# Swapping side chains in a minibinder against RimI

The surface covered by this binder ran across helices, strands and loops of RimI, the ribosomal protein S18 acetylase from Nocardioides, and mixed hydrophobic patches with charged side chains. Nothing here was made or tested, so all structures and binding effects are computed predictions.

Target sequence: MAVEVRRVRAEDWQRVRAMRLEALQDEVASIAFVESHARALVEPDSFWQERTTGASAGDRIAQFVAIDGDDWVASAVGVREQAGAVDWSGRPVKQDQVHVVGVWVRPDRRGAGLLGRLVDEIAVWAAGQGIERLRLLVHEDNARARAAYGKLGFVATGVVVVLEAGNELEMRRP

Starting binder, with 63 residues and three helices: MNVEGMNAEELIRFTRRVYREQDLEGYYDFLSESVEPALEKMSEKSRESVRFFIETTSFMPVQ

Co-folded model of the target and the binder:
């Protein structure tokens, strides 16, 4: 069966919630992820409805998902960052770009090209706004993710963002 | 919590810390009691940056 990759729809909020909770459980080795999972568990339905609606349409946030039958097995999110604004880390944005976040691929589905398909959908969405630059932050110790992003054409920019859980490296495509 | 006089960059960094350190109720109380009044005193561009940060925080890792 072919895996479908598509943007979320507003009516998908229950599946978006279920997938996010699964993703956060997979990351239980870090106290930060344990706290994130606990917070997500108690968010009301309206939080998930608003989050999913916001990612389902428009030019500011787009969430893409990979679906295999009834299984939602991977996701990534594009967040538009406009020149002159301040990004999530509190740093000024120098040119229009799309920040790739919320990347998750179910462990048994890794290495099958799903991440590349998700990133390509984000790139198409970004291109529809005249934005060619994609960027992301990845923890300096996450060698698997850094290698996967490298294979997709992301290159380290030399920017390091110091956050509470450690250093995040910026990577960019192109 | 006192956020008087913060610019958008400062408010975003402080709000991210509150998101990390408080439970959900404490965070939403901070947004309504401190952040919203501060936004009324900011430029439209600064308000847009802070509101977008709030909207997107849950997609980001808690750091």
């Amino acid at each position: 069966m072919a895996v479908e990759v598509r943007r979320v729809r507003a009516e998908d909020w229950q599946r978006v919630r279920a997938m996010r909770l699964e993703a956060l459980q997979d990351e239980v080795a870090s106290i930060a992820f344990v706290e994130s999972h606990a917070r997500a568990l108690v968010e009301p339905d309206s939080f998930w409805q608003e989050r999913t609606t916001g990612a389902s349409a428009g030019d500011r946030i787009a969430q893409f998902v990979a679906i295999d039958g009834d299984d939602w097995v991977a996701s990534a999110v594009g967040v538009r960052e406009q020149a002159g604004a301040v990004d999530w880390s509190g740093r000024p944005v120098k040119q229009d770009q799309v920040h790739v976040v919320g990347v998750w691929v179910r462990p048994d589905r890794r290495g099958a090209g799903l991440l590349g398909r998700l990133v390509d959908e984000i790139a198409v969405w970004a291109a529809g706004q005249g934005i060619e630059r994609l960027r992301l932050l990845v923890h300096e110790d996450n060698a698997r993710a850094r290698a996967a992003y490298g294979k997709l054409g992301f290159v380290a920019t030399g920017v390091v963002v110091v956050l509470e859980a450690g250093n995040e490296l910026e990577m960019r495509r192109p | 919590m006192n956020v008087e006089g913060m610019n958008a960059e400062e408010l975003i960094r402080f709000t991210r810390r509150v998101y990390r350190e408080q439970d959900l109720e404490g965070y939403y109380d901070f947004l309504s009691e401190s952040v919203e009044p501060a936004l009324e005193k900011m430029s439209e561009k600064s308000r847009e940056s802070v509101r977008f940060f709030i909207e997107t925080t849950s997609f980001m890792p808690v750091q």

The binder's first helix lay along target V86 to G90, its second met target R39 to E43, and its third covered target I61, V77 and V79. Its C-terminal tail reached target W88 and V101. A script chose the swaps, all in the binder, and each candidate was built on and compared with the best design so far.

## V62P

V62P left predicted binding about the same. In the binder's tail, valine had only grazed target A32 and S36, whereas proline rested against target L24 and F33. The new hydrophobic contact brought no clear benefit, and valine stayed.

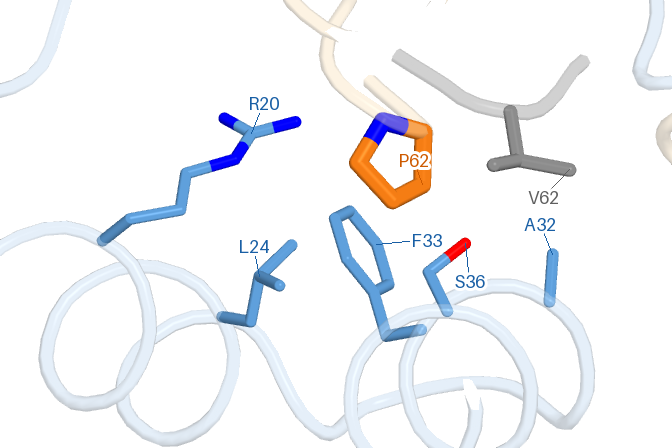
V62P near target L24, A32, F33 and S36, with the old binder laid onto the new pose, the old side chain gray, the new one orange and target residues blue. Each close-up shows one of several predicted models, with close polar atoms joined by dashes; the text goes by what most predictions agree on, which may be fewer bonds.

## R13L+L24N+F52E

Predicted binding was weaker with R13L+L24N+F52E, and the candidate could not be placed reliably. Binder R13 had been peripheral, but binder L24 had leaned on target R39, V42 and E43, and binder F52 on target R60, I61 and V79. Making both hydrophobic side chains polar plausibly explained the loss, although no swap was isolated.

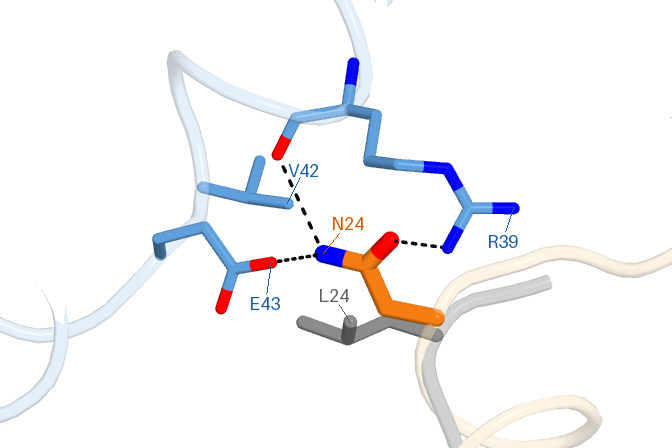
L24N with target R39, V42 and E43.

## E9K+K45E+F59L

E9K+K45E+F59L was predicted to be severely damaging, and its position on the target was uncertain. Binder E9 had touched target G90, and binder K45 had hydrogen-bonded to the backbone of target G84. Both charges were reversed, while leucine replaced the ring of binder F59, which had covered target R51, I61 and V77. Any of these could have contributed.

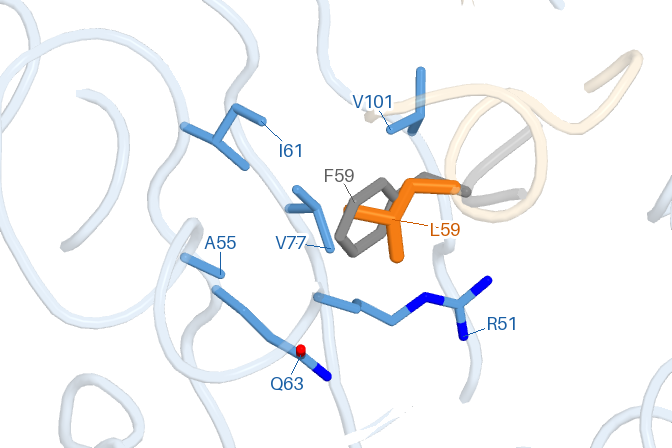
F59L with target R51, A55, I61 and V77.

## E9M+Q22S+Q63N

E9M+Q22S+Q63N was predicted to be tolerated, with no real gain, and was not kept. Binder M9 added target V86 to the contact with G90. Binder S22 preserved the hydrogen bond to target R39, which came from the binder's backbone. The shorter binder N63 gave up target W88, L163, A165 and E168 for a hydrogen bond to the target L137 backbone, suggesting that the tail had more than one workable position.

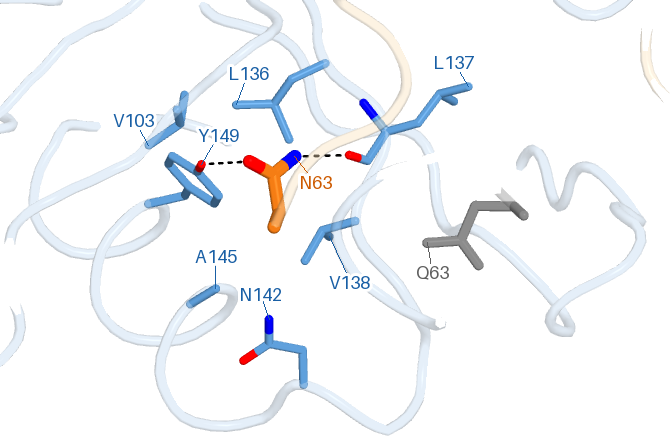
Q63N near target V103, L137 and V138, with the old binder laid onto the new pose.

## Y28F+F52Y+F59Y

Predicted affinity fell sharply with Y28F+F52Y+F59Y, and no dependable binding arrangement emerged. Each swap moved just a hydroxyl group. Binder position 28 lost the group that could hydrogen-bond to target E43, while binder positions 52 and 59 each gained one near target I61. Burying a hydroxyl without a partner is costly, but that explanation could not be separated from the lost bond.

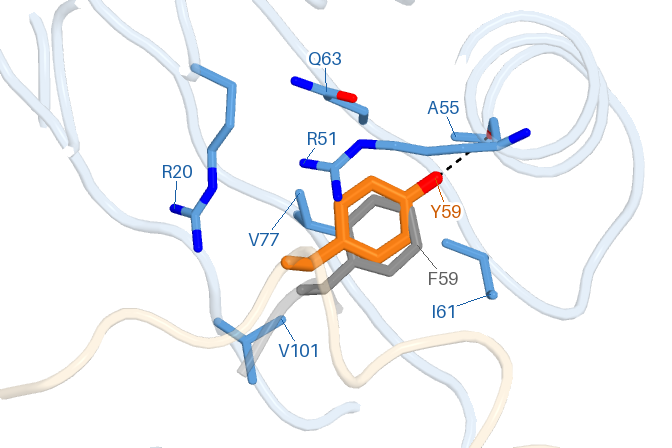
F59Y with target R51, A55, I61 and V77.

## Y28M+S49I+V62Q

The modelled interaction got much weaker with Y28M+S49I+V62Q, leaving the binder's placement in doubt. Binder S49 had only brushed target A85 and V86, and binder V62 was similarly marginal. Methionine could not reproduce the hydrogen bond from binder Y28 to target E43, making that swap a suspect, though added bulk at 49 or polarity at 62 might also have mattered.

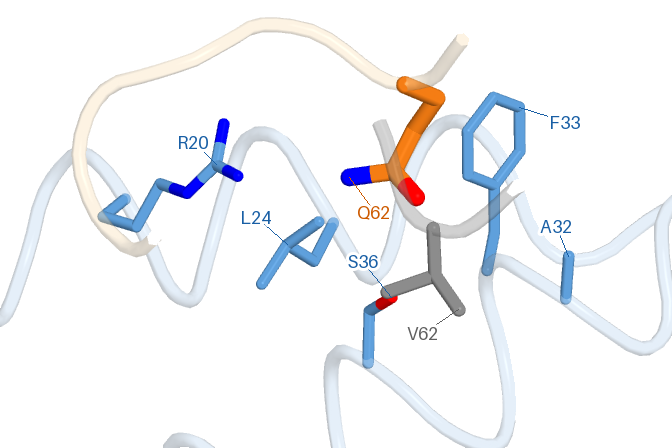
V62Q near target L24, A32, F33 and S36, with the candidate laid onto the earlier design's pose.

## I12M

I12M on its own ranked lower. Isoleucine in the binder's first helix had sat against target V86, and with methionine the complex could not be modelled with confidence. Both are hydrophobic, so the site may have preferred a compact, branched side chain to a long, flexible one.

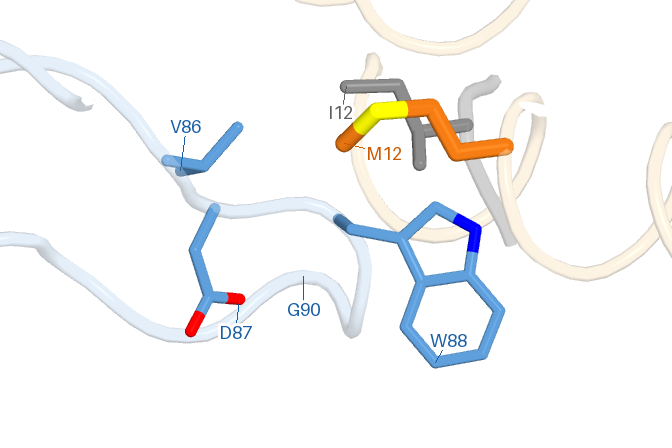
I12M with target V86, D87, W88 and G90.

## P61N

Predicted binding was stronger with P61N. Proline in the binder's tail had scarcely reached target W88, while asparagine lay against target F33. Farther away, binder E9 gained target V86, binder I12 gained target G90, and binder R13 hydrogen-bonded to the G90 backbone, although binder Q63 lost target L163. Removing proline's backbone constraint may have let the whole binder settle differently. This candidate became the best design so far.

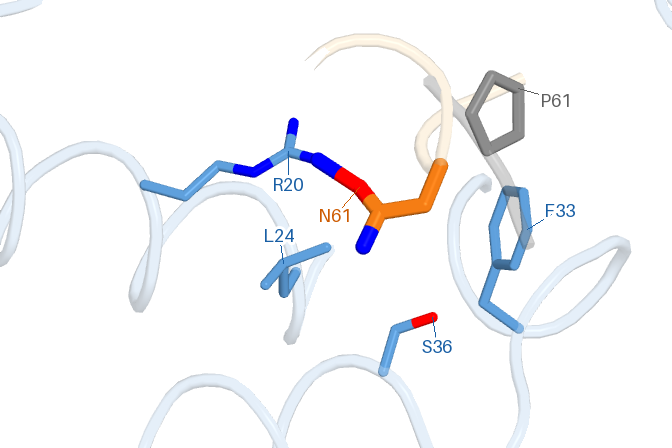
P61N with target R20, L24, F33 and S36.

## R17K+F59L+V62I

R17K+F59L+V62I lowered predicted affinity. Binder position 17 stayed at the fringe of target E164. Binder I62 found a backbone hydrogen bond with target A32 and contacts with target V138, H139, L163 and E168. Binder L59, however, kept only target R51, losing A55, I61 and V77. Leucine seemed too small for that patch, and both candidates carrying it had ranked lower, though always alongside other swaps.

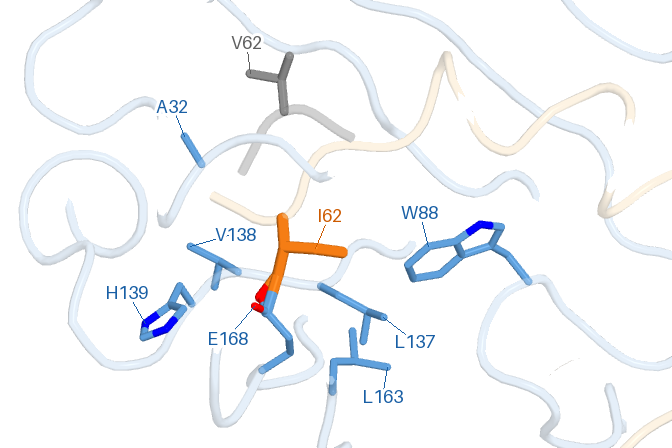
V62I near target A32, V138, H139, L163 and E168, with the old binder laid onto the new pose.

## R16M

With R16M, predicted binding was far weaker. Binder R16 had lain along target W88 and S89, hydrogen-bonded to their backbones and formed a salt bridge with target E164. Methionine, lacking the charged, hydrogen-donating tip, touched only target V34. Binder R13 shifted its hydrogen bond from target G90 to S89, and binder R20 picked up a salt bridge with target E164, but this evidently did not compensate.

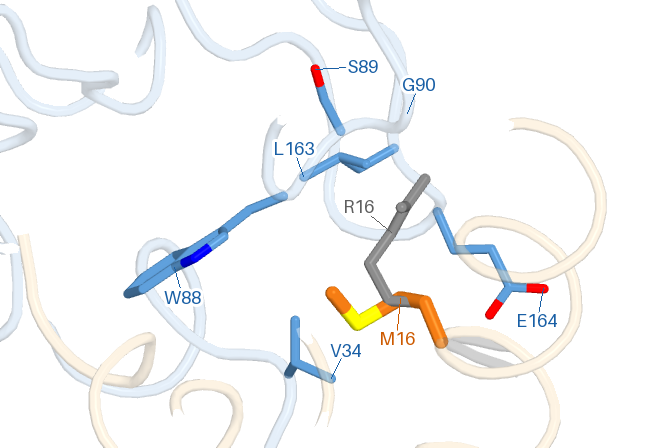
R16M with target V34, W88, S89 and E164.

## V62P

V62P, now following binder N61, was predicted to be advantageous and was carried forward. Where valine had hardly met target F33, proline nestled among target L24, A32, F33 and S36. Binder N61 gave up F33, but the backbone of binder M60 gained a hydrogen bond to target R20, and binder Q63 regained target L163. The same swap had been neutral next to binder P61, so its value apparently depended on a neighbor flexible enough to seat the ring.

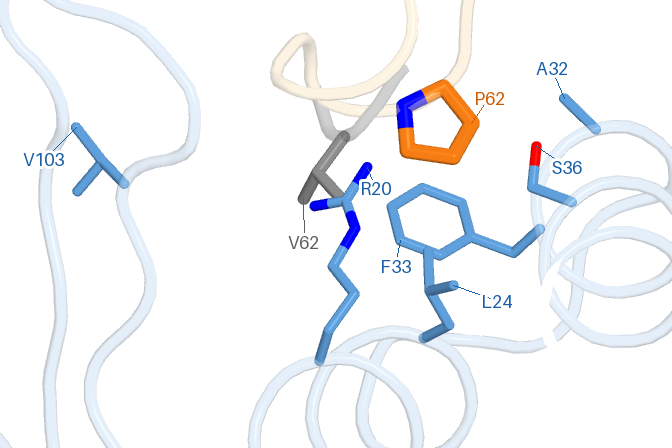
V62P with target R20, L24, A32, F33 and S36.

## R20Y

R20Y made no appreciable difference to predicted affinity and was not adopted. Tyrosine in the binder's first helix kept arginine's contact with target E164 but lost the salt bridge, which therefore seemed dispensable.

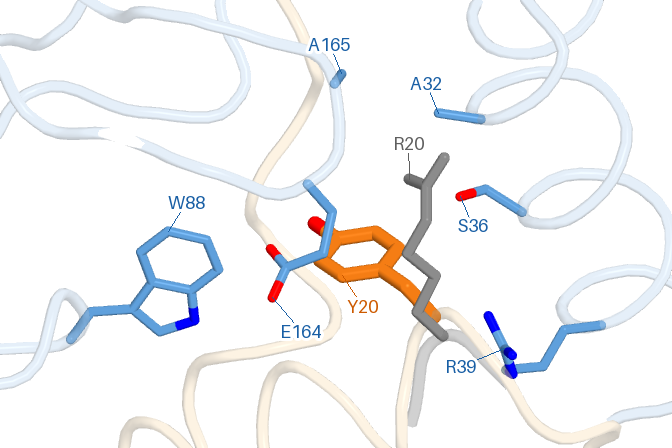
R20Y with target R39, W88 and E164.

## I12K+R16L+P62M

I12K+R16L+P62M ranked far lower and gave no trustworthy model of the complex. It put a charge on the binder beside target V86, removed the arginine that bonded to the target W88 and S89 backbones, and replaced the proline seated by target F33. The large loss echoed R16M, although the other swaps may have added to it.

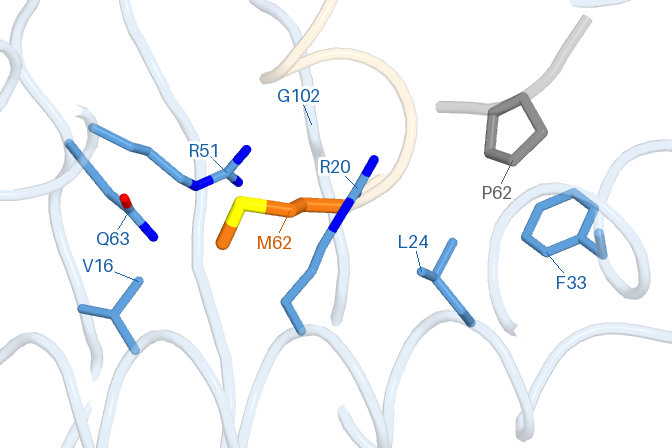
P62M near target R20, L24 and F33, with the candidate laid onto the earlier design's pose.

## F53T+E55K+T57I

The modelled interaction got stronger with F53T+E55K+T57I, all in the binder's third helix, and the three were kept. Binder F53 had simply rested on target W88, whereas threonine touched both D87 and W88 and hydrogen-bonded to the target V86 backbone, a bond that binder S49 relinquished. Binder K55 and I57 made no lasting target contact, giving up a contact with I61 and a hydrogen bond to W88, respectively.

Elsewhere, binder I12 reached target W88 and binder N61 hydrogen-bonded to target R20. A smaller residue at 53 may have allowed a closer fit, but the gain could be credited only to the set.

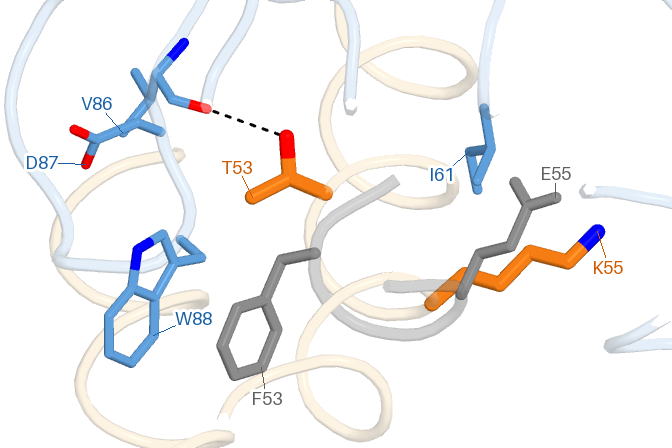
F53T and E55K with target I61, V86, D87 and W88.

## R20Y

On this new background, R20Y again left the modelled interaction essentially unchanged. Binder R20 had been touching target E164 without a salt bridge, and tyrosine merely skimmed target E35, S36, R39 and E164. Binder Q63 lost its backbone hydrogen bond with target A165, at no evident cost. Arginine was retained.

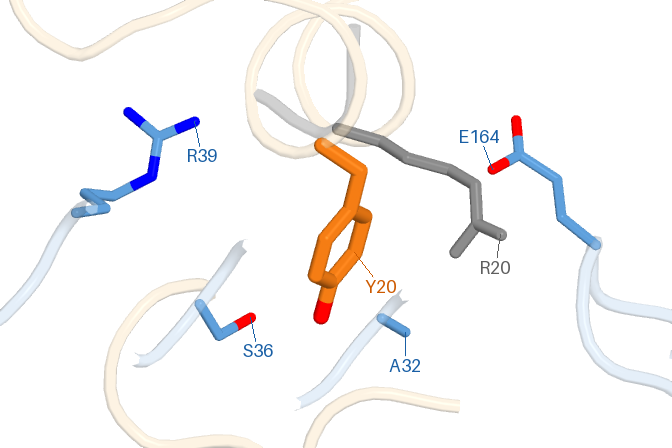
R20Y with target A32, S36, R39 and E164.

## Q22A

Q22A was predicted to be tolerated but offered no improvement, so glutamine stayed. Like serine earlier, alanine in this binder loop maintained the hydrogen bond to target R39, as expected for a bond made through the backbone.

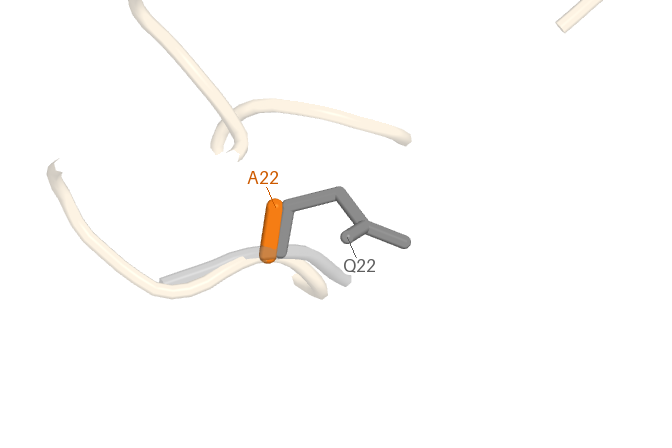
Q22A, with no target residue close enough to be drawn.

## The final design

The best design overall carried F53T+E55K+T57I+P61N+V62P. It ranked far higher than the start, and its interface was predicted with confidence.

Final binder sequence: MNVEGMNAEELIRFTRRVYREQDLEGYYDFLSESVEPALEKMSEKSRESVRFTIKTISFMNPQ

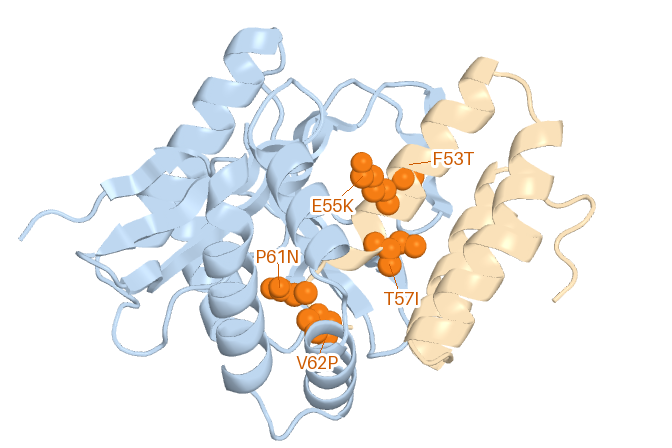
The whole final complex, with the target pale blue, the binder pale orange and side chains that differ from the start as orange spheres.

## What this target wants from a binder

Along the target's V86 to G90 stretch, the predictions favored arginine at binder position 16, bonding to the backbone and pairing with target E164, and branched isoleucine at binder position 12. Methionine was unfavorable at both, each shown by a single swap. Threonine at binder position 53 also suited this stretch, though it was only tried together with K55 and I57.

Over target I61, V77 and V79, the predictions favored keeping phenylalanine at binder positions 52 and 59, and near target V42 and E43, keeping binder L24 and Y28. Candidates that shrank these side chains or changed their polarity ranked lower, although always with several swaps at once.

In the binder's tail, the favored pattern was asparagine at 61, hydrogen-bonding to target R20 and the V103 backbone, followed by proline at 62 against target L24 and F33. That proline helped only once proline 61 was gone. Binder positions 20 and 22 accepted the alternatives tried, and they looked like the safest places for variation.